# Nanobody design against the Corynebacterium lizhenjunii tail terminator

Target, the tail terminator of Corynebacterium lizhenjunii (possibly a single domain of it): MITAIEIVQAGLDGLVHVPVTHHVPRVRPERFVRVDQGPPREITPVADQALVIIQVYAPDDAAGEEWAIETSGLIHGALAHRWFEMGERVFGWEVSQGPHPFPDPDVPDCVRWQLSGTLLFSPTSAG

Starting nanobody, numbered sequentially along the chain: QVQLQESGGGLVQAGGSLRLSCAASGRTSSIEVMGWFRQAPGKEREFVAAIIFIKGRTYDADSVKGRFAISRDNAKNTVYLQMNSLKPEDTAVYYCAASSNPFELFRGSPSAYWGQGTQVTVSS

Computed backbone of the complex, before any changes:
Amino acid sequence: MITAIEIVQAGLDGLVHVPVTHHVPRVRPERFVRVDQGPPREITPVADQALVIIQVYAPDDAAGEEWAIETSGLIHGALAHRWFEMGERVFGWEVSQGPHPFPDPDVPDCVRWQLSGTLLFSPTSAG
Amino acid sequence: QVQLQESGGGLVQAGGSLRLSCAASGRTSSIEVMGWFRQAPGKEREFVAAIIFIKGRTYDADSVKGRFAISRDNAKNTVYLQMNSLKPEDTAVYYCAASSNPFELFRGSPSAYWGQGTQVTVSS
């Protein structure tokens, strides 16, 4: 079984050049992407859907915010228009919320930009 | 509007083979995914197989994996379901479905395009 988080992490690894994590790391990079999900729902025996939340963290300065905006836009465009390039287990992406600022009160020295959507995917191993 | 026509159903002995066809006509340029569902008497309709047109990716239900194969003729807007090693539990009405939206197809949504179905009966 593979999770929506793992699928999206794998797909983003080739797209962005910063760490892509599930949790905020204890030793935080200056820039990173966080992936989270809601509960999966089985649609067919071979297809699940789940809400996926993607958060882009950068330093709270002009360069960091510009980078966060660009990076969240890049991720958004890839999922909205090229979801089929995110991996063979991805069957579709429905945008929920496009990139928007969403501060993290636990990390006040960073800007955070968020986007979300529903991933349609195969949770089972090929074969 | 898209119309789907299934063909190739019939009566076959267990262990036999059938090939189902589904031809799409009408405004077909927006179709991005096609597939097959089946419904046995007294049971819910269930997913069988699908092909997503981008990169030709195919997906099969576990119950038919290794026995059934979905394929597509790009030039004819036709998909096929090759059914081998048929079992009595494969007896059902088989429905073709098509959509511009993979979510609609995999959900079995009424908003997808549906054929009228073709009967497959497997005798022991």

All structures and binding outcomes here are computed predictions, and none comes from an experiment.

## The CDR2 and CDR3 loops

Predicted binding with R107→W, in the binder's CDR3, holds about level with the starting design. Neither sequence settles into a reliable pose, so there are no contacts to show what trading a positive charge for a large aromatic ring does. The starting design remains the reference, the best design so far and the one on which each mutant is built.

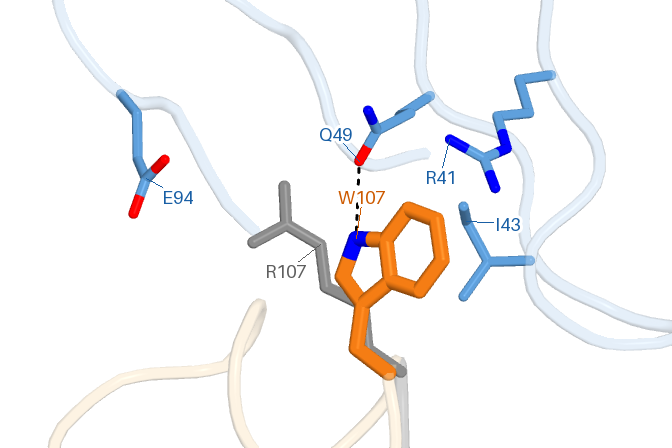
R107→W near target R41, I43, Q49 and E94, with the old side chain in gray, the new one in orange and target residues in blue. Here and below, any dashes link polar atoms that lie close in one sampled model; only those that persist from model to model count as bonds in the text.

R57→W in CDR2, when placed in the reference, leaves modelled binding roughly where it was. The binder's placement is still uncertain with either side chain, and the substitution is not kept.

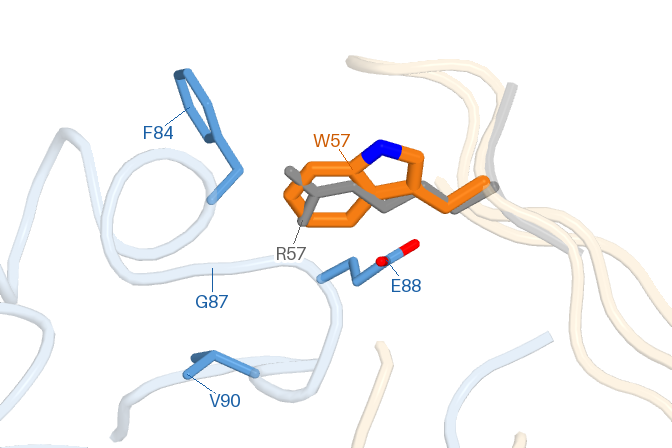
R57→W with target F84, G87, E88 and V90.

For F103→L in CDR3, the binding outlook is likely negative. Leucine keeps the position hydrophobic but gives up the flat ring. With no dependable pose before or after, contacts cannot explain the decline, and F103 stays.

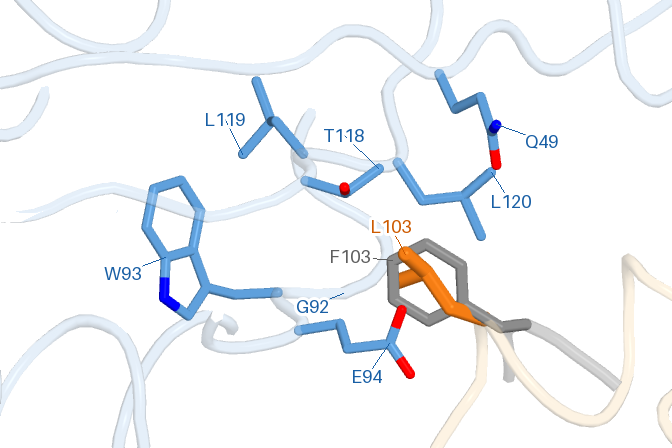
F103→L with target G92, W93, E94, T118 and L120.

The R57→K mutant is predicted to bind the target better. A credible pose now emerges, in which binder K57 forms a salt bridge with E88 in a target loop. Arginine is also positive, so charge alone cannot account for the gain. Lysine's slimmer tip may fit beside this loop more easily than the broad groups of arginine or tryptophan. This mutant becomes the reference.

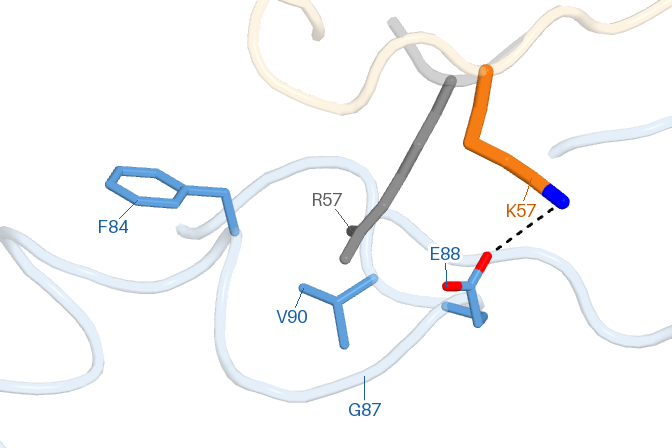
R57→K with target F84, G87, E88 and V90.

## CDR3 and the target's strands

Predicted binding with F106→Y worsens sharply. In the reference, binder F106 rests against T44, A47, F91 and L120, a largely nonpolar patch on the target's strands. The mutant differs by just a hydroxyl, yet it no longer docks convincingly. The patch probably lacks either room for that group or a partner to hydrogen-bond with it, and F106 is retained.

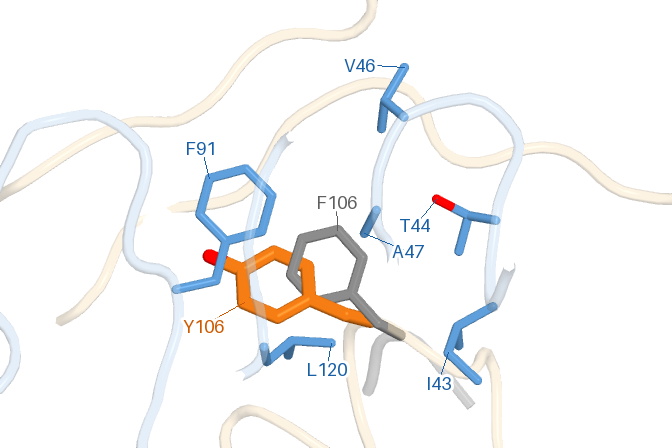
F106→Y with target T44, A47, F91 and L120.

N101→R, when placed in the reference, shifts modelled binding strongly for the worse. Binder N101 only grazes target E94, and although arginine could in principle pair with that acid, the mutant has no reliable pose. So light a contact does not explain so large a loss. Asparagine may help to shape CDR3, and it stays.

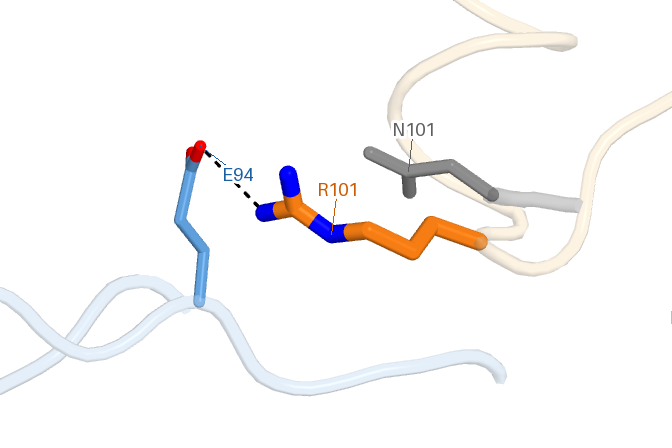
N101→R with target E94.

For F103→R, the binding outlook is likely very negative. The ring of binder F103 lies across neighboring target strands, touching G92, W93 and E94 on one and T118, L119 and L120 on the other. With arginine, the placement becomes uncertain. Burying a charge on this surface is presumably costly even with E94 nearby, and the substitution is dropped.

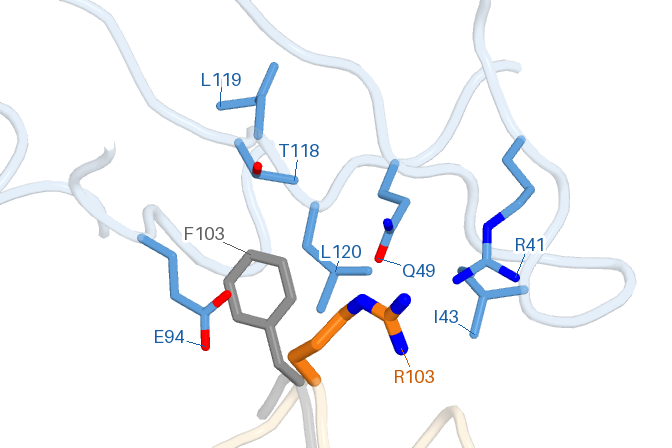
F103→R laid onto the reference pose, with target E94, T118, L119 and L120.

The F103→V mutant is expected to bind about as well as the reference. Valine keeps the packing on target G92, W93 and E94 but no longer reaches T118, L119 or L120. Elsewhere, binder F47 loses target V46 and binder F106 loses target F91, while binder R107 is no longer close to the like charge of target R41. Relief of that repulsion may offset the lost packing.

A ring is therefore not essential at 103. Hydrophobicity is not the whole story either, because leucine fared worse, albeit in the starting design. The reference keeps F103.

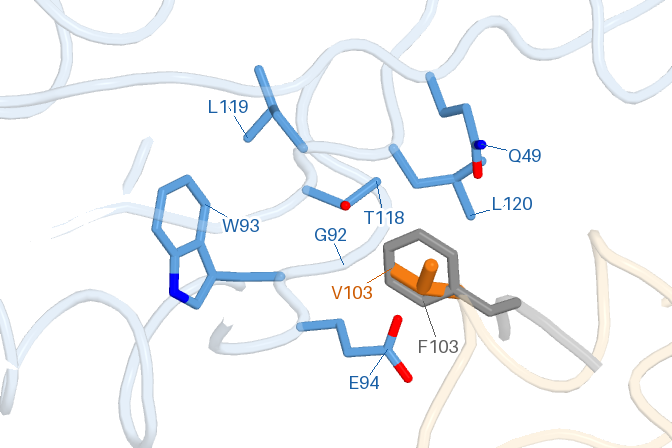
F103→V with target G92, W93, E94, T118, L119 and L120.

Predicted binding with R107→Y worsens. Despite its closeness to target R41, binder R107 makes a salt bridge with target E94 and a hydrogen bond to target Q49. Tyrosine cannot replace the charge pair, which may be why the pose becomes uncertain. The neutral result for tryptophan came in a design with no settled pose, and so perhaps no salt bridge to lose. R107 stays.

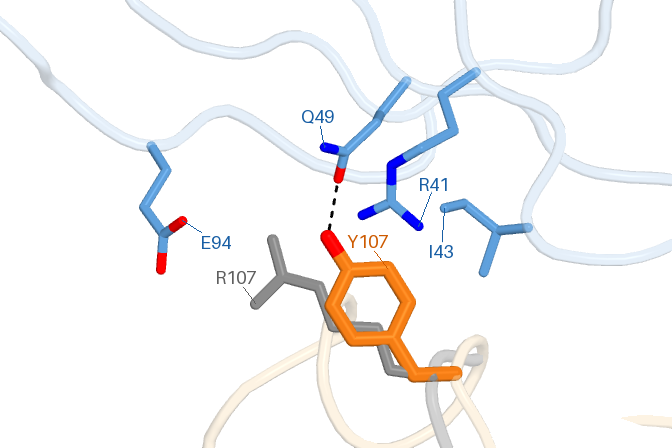
R107→Y with target R41, I43, Q49 and E94.

## Target W83 and the G87–V90 loop

I52→F in CDR2, when placed in the reference, leaves modelled binding essentially unchanged. Binder I52 packs against target F91, and the larger phenylalanine keeps that contact while also reaching W83 in a target helix. The nearby hydrogen bonds rearrange: binder Y59 gains one to the backbone of target E88, and binder K55 loses its bonds to the backbone of target G87 and V90. These gains and losses appear to cancel, and I52 is retained.

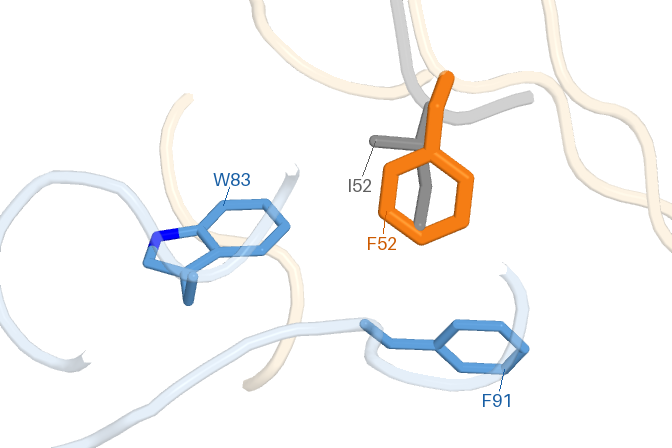
I52→F with target W83 and F91.

For P102→F in CDR3, the binding outlook is likely strongly negative. Binder P102 sits against target W83, whereas the mutant finds no convincing placement. Proline offers a compact nonpolar surface and restrains the backbone, so phenylalanine may crowd the site, loosen the loop, or both. The substitution is not carried forward.

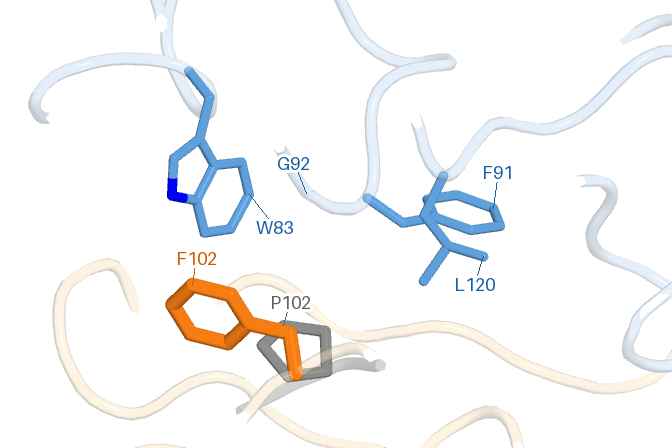
P102→F with target W83, F91, G92 and L120.

The K55→H mutant, altered in CDR2, is predicted to bind the target much worse. Binder K55 hydrogen-bonds to the backbone of G87 and V90 in the target loop, and with histidine the binder's position is no longer well defined. Histidine can donate hydrogen bonds, but it is shorter and may not reach these backbone groups. The reference is unchanged.

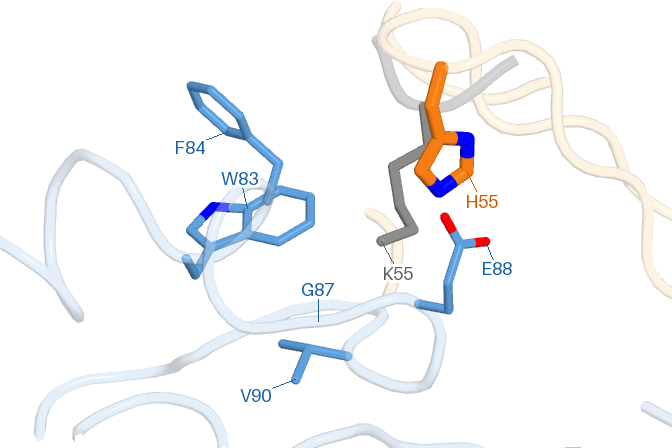
K55→H laid onto the reference pose, with target F84, G87, E88 and V90.

## Side chains across the paratope

Predicted binding with R107→T worsens. Threonine is small and uncharged, so it is poorly suited to arginine's hydrogen bond with target Q49 and cannot make the salt bridge with target E94. As with tyrosine, no trustworthy pose remains. Both results suggest that these polar contacts are worth more than the repulsion from target R41 costs, and R107 stays.

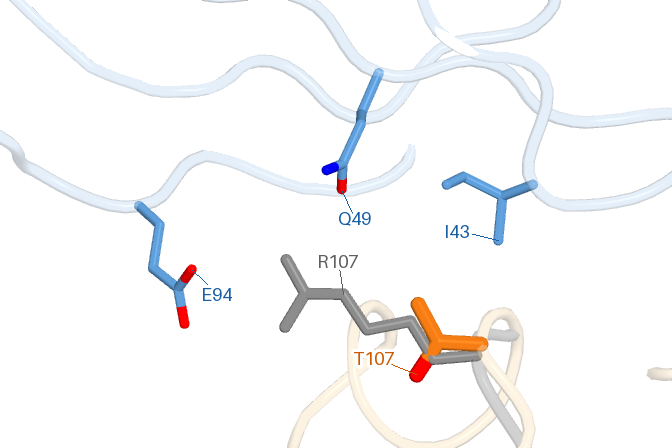
R107→T with target I43, Q49 and E94.

K55→Y, when placed in the reference, shifts modelled binding strongly for the better. Tyrosine preserves lysine's hydrogen bonds to the backbone of target G87 and V90 and adds one to the backbone of F84. It also packs against target F84, G87, E88 and V90. Further away, binder F47 gains contact with target P45, and binder Y59 and F106 with target V46.

Comparing lysine, histidine and tyrosine suggests that this site needs a polar tip at sufficient reach and can do without a positive charge. Tyrosine supplies that tip on a rigid ring that also covers the surrounding surface. This mutant becomes the reference.

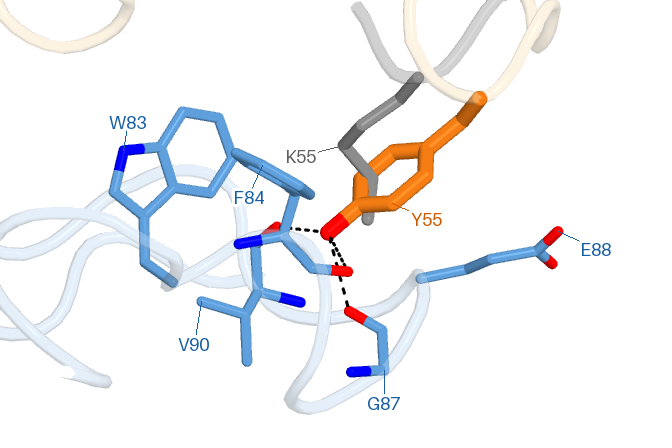
K55→Y with target W83, F84, G87, E88 and V90.

For L105→V in CDR3, the binding outlook is likely positive. Neither leucine nor valine makes a lasting contact with the target, so contacts do not explain the gain. The smaller, β-branched side chain might steady the loop that carries F103 and F106. The substitution is kept.

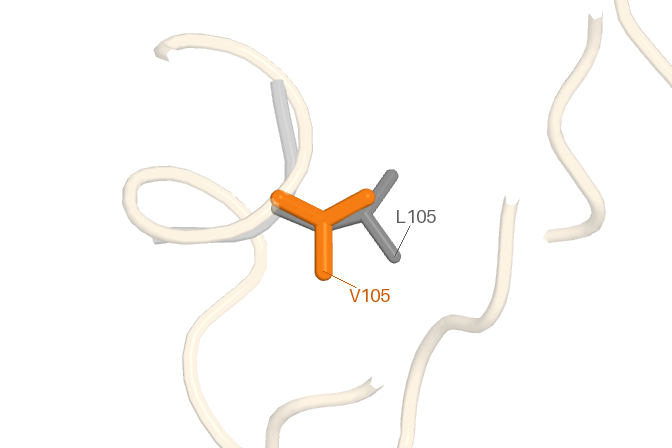
L105→V, with no target residue close enough to be drawn.

## The whole interface

The best design overall combines R57→K, K55→Y and L105→V. It is predicted to bind far better than the starting design, although confidence in its modelled interface is only moderate.

Final nanobody: QVQLQESGGGLVQAGGSLRLSCAASGRTSSIEVMGWFRQAPGKEREFVAAIIFIYGKTYDADSVKGRFAISRDNAKNTVYLQMNSLKPEDTAVYYCAASSNPFEVFRGSPSAYWGQGTQVTVSS

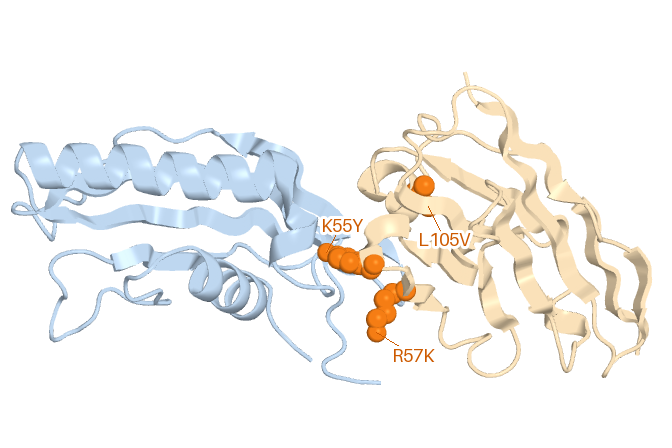
The final complex, with the target in pale blue, the binder in pale orange and the side chains that differ from the start as orange spheres.

## What the target wants from a binder

At the target's W83–F84 helix and the adjoining loop, the predictions favor a CDR2 that combines packing with backbone hydrogen bonds. Tyrosine at binder position 55 does both, and lysine at 57 pairs with target E88. Binder I54 covers target F84, and I52 meets target F91, where phenylalanine is tolerated without benefit. Binder Y59 and the framework residues F47 and A61 extend the packing over target T44, P45 and V46.

On the target's strands, the predictions favor nonpolar CDR3 side chains of the right shape. Binder F106 covers the patch around target A47, F91 and L120, and compact P102 meets target W83 and F91. Position 103 takes phenylalanine or valine against target G92–E94. Beside these, binder R107 supplies a long, positive side chain for target Q49 and E94. Valine is preferred over leucine at 105, although it has no steady contact with the target.

The modelled results argue against a hydroxyl on the ring at 106, arginine at 101 or 103, leucine at 103, a bulky ring at 102, histidine at 55, and tyrosine or threonine in place of R107.